Designing a minibinder against the ribonuclease VapC

An aspartate sits on one of the helices of VapC, carrying a negative charge right beside a run of leucines and alanines. This patch, together with the strands and acidic loops nearby, is the site for our 78-residue minibinder. Every structure and binding outcome described here comes from computation, and none has been measured.

The target sequence is: MTVWYLDSSAIVKFAVVEEETAALQAWRDDLGPEDLLMTSALAVTEVLRAVRRVGGDLDVALAHLDSLEQLVVDRDLLLAAGRLDPAGLRTLDAIHLAAATAAGDDLAGVVTYDDRMGDAASVLGLGPLTPGRSPG

The starting binder is: MSEEELKKKIEEMKKKIKEAFEEAVKLAREKYKDEKELKKAIRKLRAKQYQLEWKADYSGVESALEELKKIFEEALEE

Co-folded model of the target and the binder:
């Protein structure tokens, strides 16, 4: 089983067509039956608010969110996020990264287009993967 | 309880979690004839399994067992 964790920035690009959307869709279409796409329930609010801000279609955004398996943000996950290094992680980034680690050794990477999230994922050895952007 | 005894209990719980979800996957294969619906059901089960196994490691055996019972009680009501 190969697990990919998508944060809100990646999910927004499915709902609001941008330069990277075609590459991101191609990446998803190449995945096989042993690939699992996950996010956290935190992404629901983040994605809907981001899509709303640019006047996007909220029903389309919700459909994309529903196509991903959403991890529950319970107290155990929040405690793990609060303890996650480095101490300077933004709260929402820490929650996403903690959720991503639930996949353990099966985690292939974090898919994100947010530079802060990407830097945090890189420090932790979890990517980032950014289909449609030049390798850094 | 010794650190070694606790680690053994956590591994036993993770094995039980894995076995329970394997049975759930078997039931999903019997229930869903449409390949897209089957794949969706299996992916949902695997995501729940990942988080529950993680919870057993992080929060201990009793917390994970309580959540496992809740998950399967809800599934059986459907």
């Amino acid at each position: 089983m190969t697990v990919w964790y998508l944060d809100s920035s990646a999910i927004v690009k499915f709902a609001v067509v941008e330069e990277e959307t075609a590459a991101l869709q191609a990446w998803r279409d190449d995945l096989g039956p042993e690939d699992l796409l996950m996010t956290s329930a935190l992404a629901v609010t983040e994605v809907l608010r981001a899509v709303r801000r640019v006047g996007g279609d909220l029903d389309v955004a919700l459909a994309h969110l529903d196509s991903l398996e959403q991890l529950v943000v319970d107290r155990d996950l929040l405690l793990a996020a609060g303890r996650l290094d480095p101490a300077g992680l933004r709260t929402l980034d820490a929650i996403h990264l903690a959720a991503a680690t639930a996949a353990g050794d099966d985690l292939a990477g974090v898919v994100t287009y947010d530079d802060r999230m990407g830097d945090a994922a890189s420090v932790l050895g979890l990517g980032p993967l950014t289909p449609g952007r030049s390798p850094g | 309880m010794s650190e070694e005894e606790l680690k053994k209990k956590i591994e036993e719980m993770k094995k039980k979690i894995k076995e329970a979800f394997e049975e759930a996957v078997k039931l999903a294969r019997e229930k869903y004839k449409d390949e897209k619906e089957l794949k969706k059901a299996i992916r949902k089960l695997r995501a729940k399994q990942y988080q529950l196994e993680w919870k057993a490691d992080y929060s201990g055996v009793e917390s994970a067992l309580e959540e496992l019972k809740k998950i399967f009680e809800e599934a059986l009501e459907e």

That aspartate is the target's Asp76, and the binder lays its second helix across the site. At one end, the binder's Arg43, Arg46 and Ala47 meet the target's Leu36, Met1 and Glu69. Tyr50 and Gln51 occupy the middle, while Trp54, Lys55, Tyr58 and Ser59 gather around Asp76. Each trial edits the binder and is compared with the best design so far, called the template, which begins as the starting sequence.

What does R46K, a swap of one positive side chain for another, do? Predicted binding is essentially unchanged. Arg46, on the binder's second helix, rests against the target's Met1, and lysine keeps that contact while also reaching Leu36. The added contact brings no clear benefit, so the template stays.

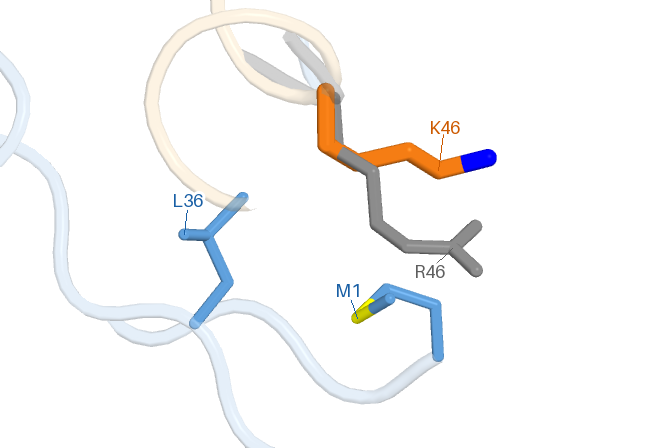
R46K beside the target's Met1 and Leu36, with the old side chain in gray, the new one in orange and target residues in blue. Here and below, any dashes link polar atoms that lie close in one sampled model; the text counts only contacts that most of the models share.

How does the binder take A47P + K55Y? It is predicted to bind far more weakly. In the template, Ala47 lies against the target's Glu69, and Lys55 forms salt bridges with Asp74 and Asp76. The variant has no reliable modelled placement. Proline tends to disrupt a helix and tyrosine gives up the positive charge, so either could be responsible.

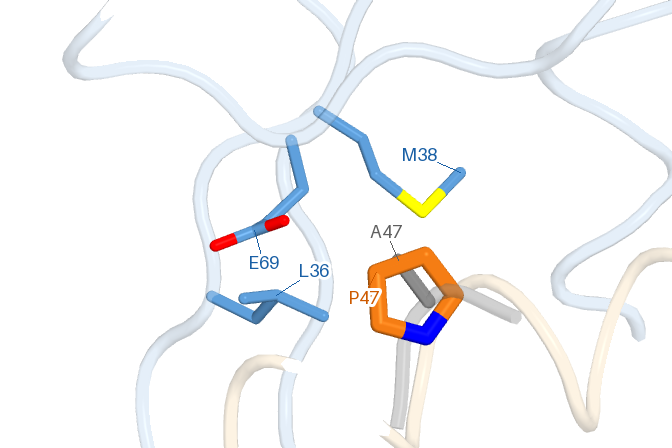
A47P with the target's Leu36, Met38 and Glu69.

What about two neutral amides at the same positions, A47N + K55Q? The calculation strongly disfavors this pair, and it cannot place the binder with confidence. Asparagine is a poorer helix former than alanine, and glutamine cannot make salt bridges to the target's aspartates. The two effects cannot be separated, and neither edit is kept.

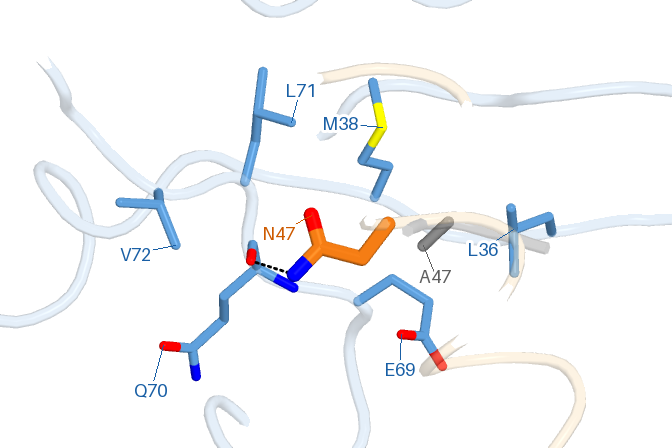
A47N with the target's Leu36, Met38 and the stretch from Glu69 to Val72.

How does K55R fare by itself? The design is predicted to bind worse. Arginine preserves the charge that lets the binder's Lys55 pair with the target's Asp74 and Asp76, yet the docking becomes uncertain. Charge alone seems insufficient in this template, though there are no dependable new contacts to show why. Lysine stays.

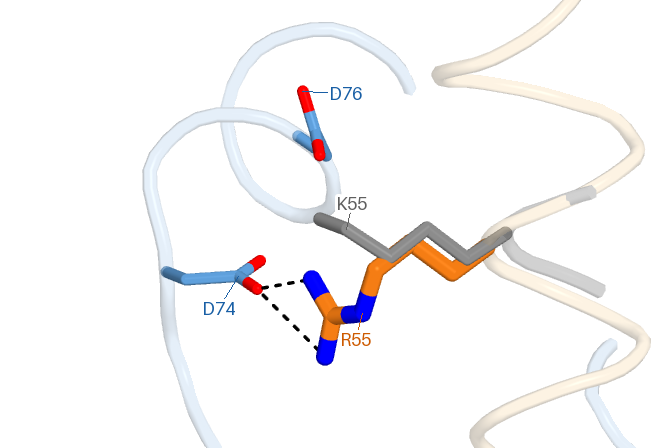
K55R near the target's Asp74 and Asp76.

What comes of A47R + Y50F? The pair is disfavored by the calculation. The binder's Tyr50 nestles among the target's Met1, Val3, Leu36, Ala103 and Asp106, and hydrogen bonds to that aspartate. Phenylalanine lacks the hydroxyl for this bond, while arginine brings a long side chain to where alanine meets Glu69. With no clear bound arrangement to inspect, either edit may be the cause, and both are dropped.

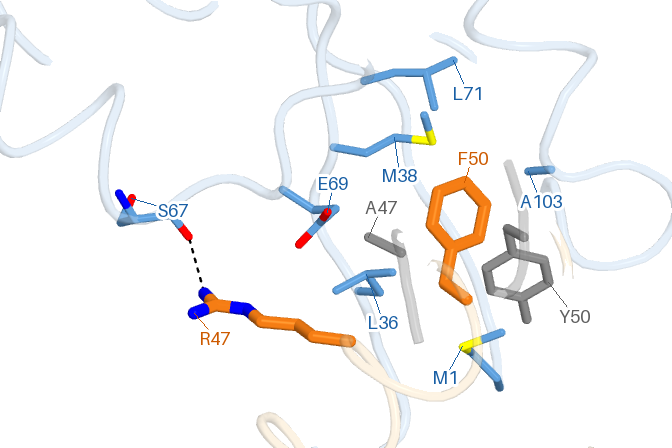
A47R + Y50F with target residues including Leu36, Met38, Glu69 and Ala103.

Does Y50R change the picture? Predicted binding is much weaker, and the binder finds no settled position. Arginine could in principle pair with the target's Asp106, but it replaces a ring that lies among mostly nonpolar side chains. The likely lesson is that this spot needs tyrosine's shape as well as a polar tip.

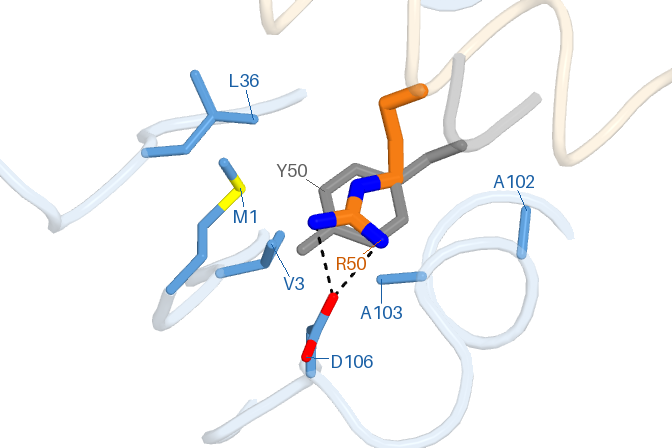
Y50R among the target's Met1, Val3, Leu36, Ala102, Ala103 and Asp106.

What happens with W54L, on the next turn of the helix? The binder is predicted to bind more tightly. Its tryptophan spreads over the target's Asp76, Leu77, Ala80 and Ala102, whereas leucine touches only Leu77 and Ala102.

The neighbors shift too. The binder's Tyr50 trades the target's Met1 and Leu36 for Met38 and Ala102, Tyr58 comes to rest against Arg83, and Lys55 loses its salt bridge to Asp74. A compact, nonpolar side chain may let the whole helix seat more comfortably. W54L enters the template.

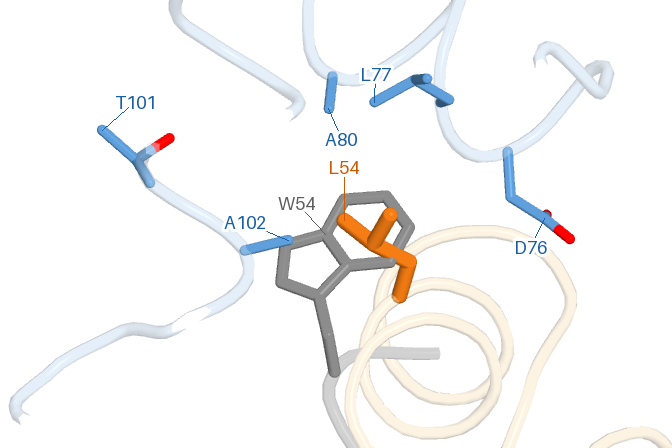
W54L with the target's Asp76, Leu77, Ala80, Thr101 and Ala102.

And R43M, toward the other end of that helix? The calculation favors it. In the current template, Arg43 leans on the target's Leu36 and Glu69 and forms a salt bridge with the latter. Methionine gives up the bridge, keeps both packing contacts and adds Met38, while the binder's Ile42 now reaches Leu36. Nonpolar packing on this target strand appears to be worth more than the charge pair. The template now carries R43M + W54L.

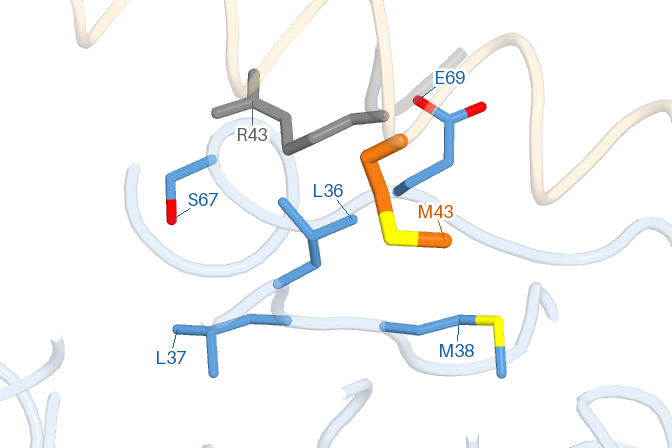
R43M with the target's Leu36, Leu37, Met38, Ser67 and Glu69.

What do two phenylalanines, R46F + L54F, bring? This variant is predicted to bind far worse. Before the edits, the binder's Arg46 only grazes the target's Met1 and Leu36, and Leu54 sits against Leu77 and Ala102. Afterward, no trustworthy complex emerges. Either rigid ring might fit poorly, and the template is left alone.

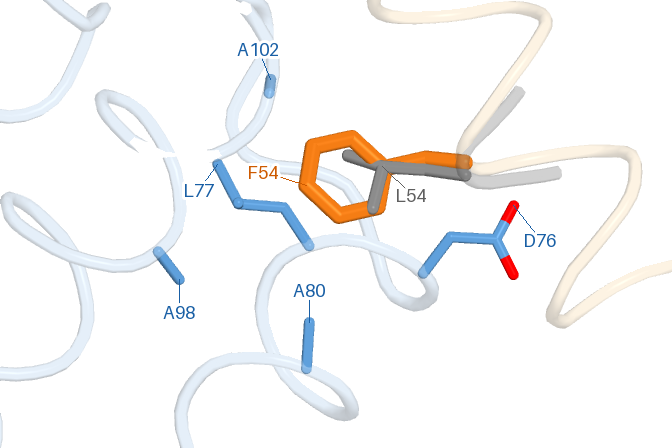
L54F with the target's Asp76, Leu77, Ala80, Ala98 and Ala102.

How does L54Y do as a single edit? It is heavily disfavored by the calculation. Tyrosine retains leucine's contacts with the target's Leu77 and Ala102, adds Ala80 and Ala98, and hydrogen bonds to Thr101 and the backbone of Ala98. These richer contacts do not explain the result. Burying a hydroxyl may be costly, or the ring's shape may be awkward, but size alone is an unlikely answer because the starting design accommodates tryptophan. Leucine stays.

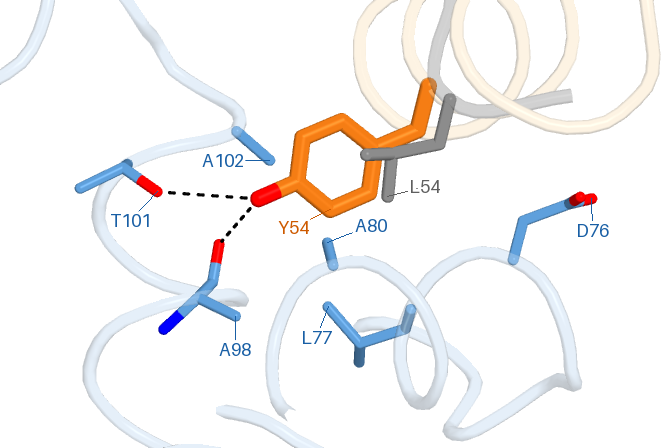
L54Y with target residues including Leu77, Ala80, Ala98, Thr101 and Ala102.

What is the effect of removing one hydroxyl with S59A? The design is predicted to bind much more weakly. The binder's Ser59 hydrogen bonds to the target's Asp76 through both its side chain and its backbone, while alanine merely brushes that residue. Serine's small polar group probably anchors this end of the helix, and it is retained.

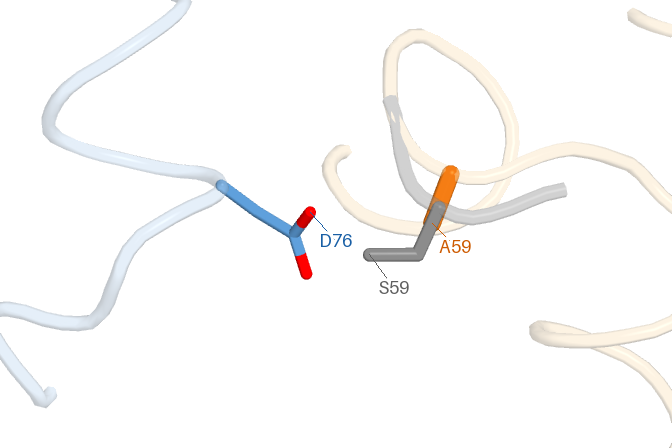
S59A next to the target's Asp76.

Does R29K, over on the binder's first helix, make a difference? The calculation shows no real preference. Arg29 forms a salt bridge with Glu34 on a target loop, and lysine makes only a glancing contact there. This outlying charge pair seems to contribute little, and the template keeps its arginine.

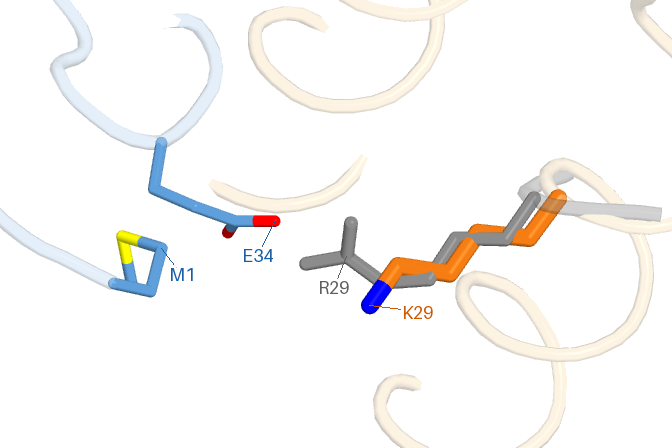
R29K near the target's Met1 and Glu34.

Where does A47G + K55R leave the design? It is predicted to bind about as well as the template. Glycine loses most of alanine's packing on the target's Glu69, only skimming that residue and Leu71. Arginine keeps lysine's salt bridge to Asp76 and also lies against it. The edits may each be neutral or may offset each other, and neither is carried forward. Still, arginine at binder position 55 is tolerated in this setting, unlike in the starting design.

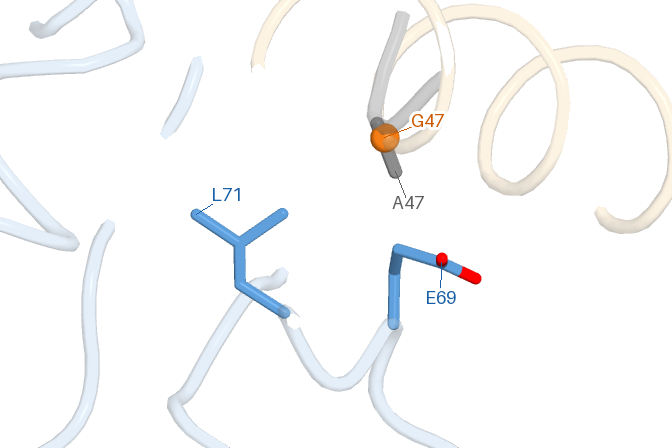
A47G beside the target's Glu69 and Leu71.

How does the second helix respond to R46P? Predicted binding becomes far worse. Arg46 has only faint contact with the target's Met1 and Leu36, and proline does pack against Leu36. Two turns earlier, however, the binder's Lys39 loses its hydrogen bonds to the backbone of the target's Gly32 and Asp35, along with its own contact with Leu36. Proline lacks the amide hydrogen that a helix relies on, so it plausibly distorts this stretch. The edit is discarded.

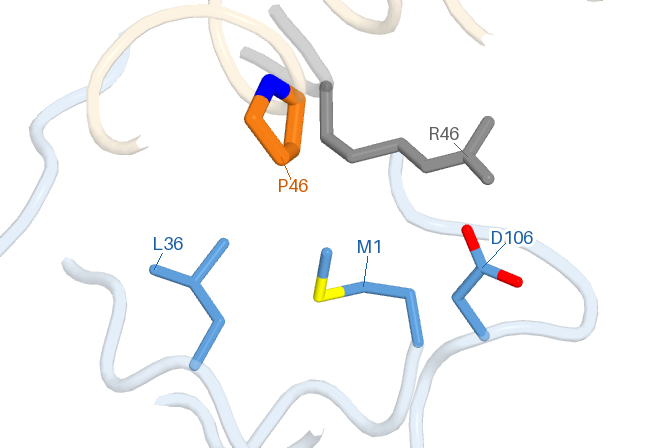
R46P with the target's Met1, Leu36 and Asp106.

What happens when R46K + K55R are made together? The binder is predicted to bind better, and both edits join the template. Lys46 replaces arginine's slight contacts with a salt bridge to the target's Asp106. Arg55, meanwhile, loses lysine's bridge to Asp76 and hardly meets that residue.

The new bridge is a tempting explanation, but neither edit is tested alone on this template, so the credit belongs to the pair. On the starting design, R46K is neutral and K55R is disfavored, which suggests that their effects depend on the surrounding residues.

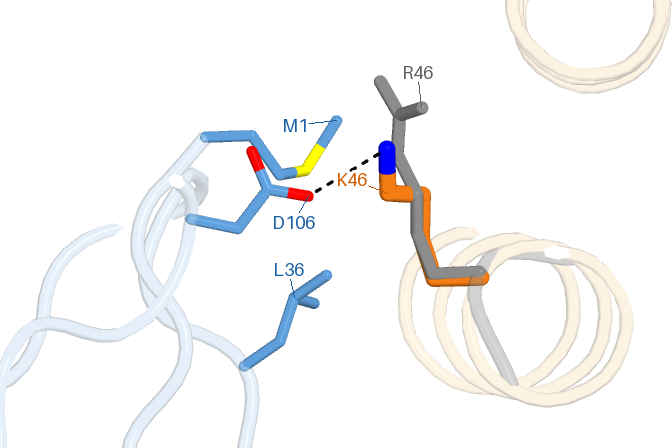
R46K with the target's Met1, Leu36 and Asp106.

What does Y50W + S59I do to the new template? The calculation disfavors it by a wide margin and yields no convincing bound structure. Tyr50 had packed against the target's Met38, Ala102 and Ala103 while hydrogen bonding to Asp106, and Ser59 had bonded to Asp76. Both hydroxyls give way to bulkier side chains. The result agrees with the earlier losses at these positions, though it cannot be assigned to either edit.

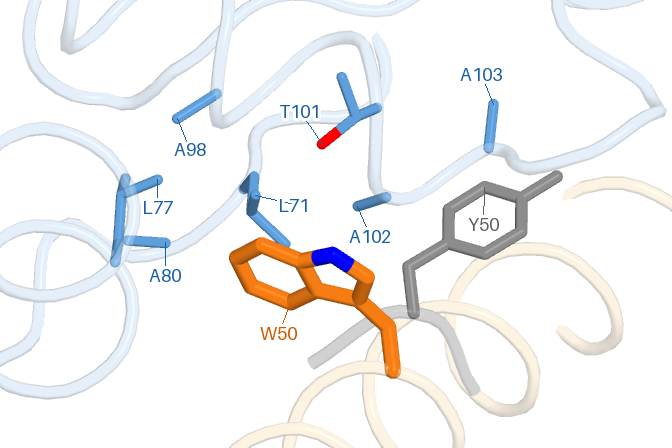
Y50W with target residues including Leu71, Leu77, Ala102 and Ala103.

The best design overall carries R43M + R46K + W54L + K55R. It is predicted to bind far better than the starting binder, and its interface is modelled with confidence.

Its sequence is: MSEEELKKKIEEMKKKIKEAFEEAVKLAREKYKDEKELKKAIMKLKAKQYQLELRADYSGVESALEELKKIFEEALEE

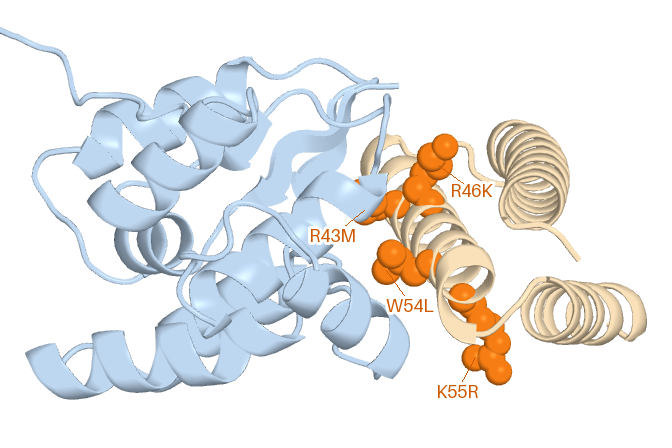
The whole final complex, with the target in pale blue, the binder in pale orange and the side chains that differ from the start as orange spheres.

For this face of VapC, the predictions favor an unbroken helix with well-fitted nonpolar side chains and a few precise polar ones. On the binder, that means methionine at 43 against the target's Leu36 and Met38, and leucine at 54 against Leu77 and Ala102. It also means tyrosine at 50, whose ring packs while its hydroxyl reaches Asp106, and serine at 59 to hydrogen bond with Asp76. Lysine at 46, bridging to Asp106, is favored in combination with arginine at 55.

Other binder residues support the modelled interface but go untested. Lys39 and Gln51 hydrogen bond to the target's backbone, and Tyr58 covers Asp76, Leu79, Ala80 and Arg83.

The predictions argue against proline within the binding helix, aromatic replacements for Leu54, arginine at 50 and loss of the hydroxyl at 59. Position 47 is safest kept small, although it is only ever changed alongside another edit. Extra contacts and salt bridges are no guarantee of better predicted binding here, where the fit of each side chain seems to matter more.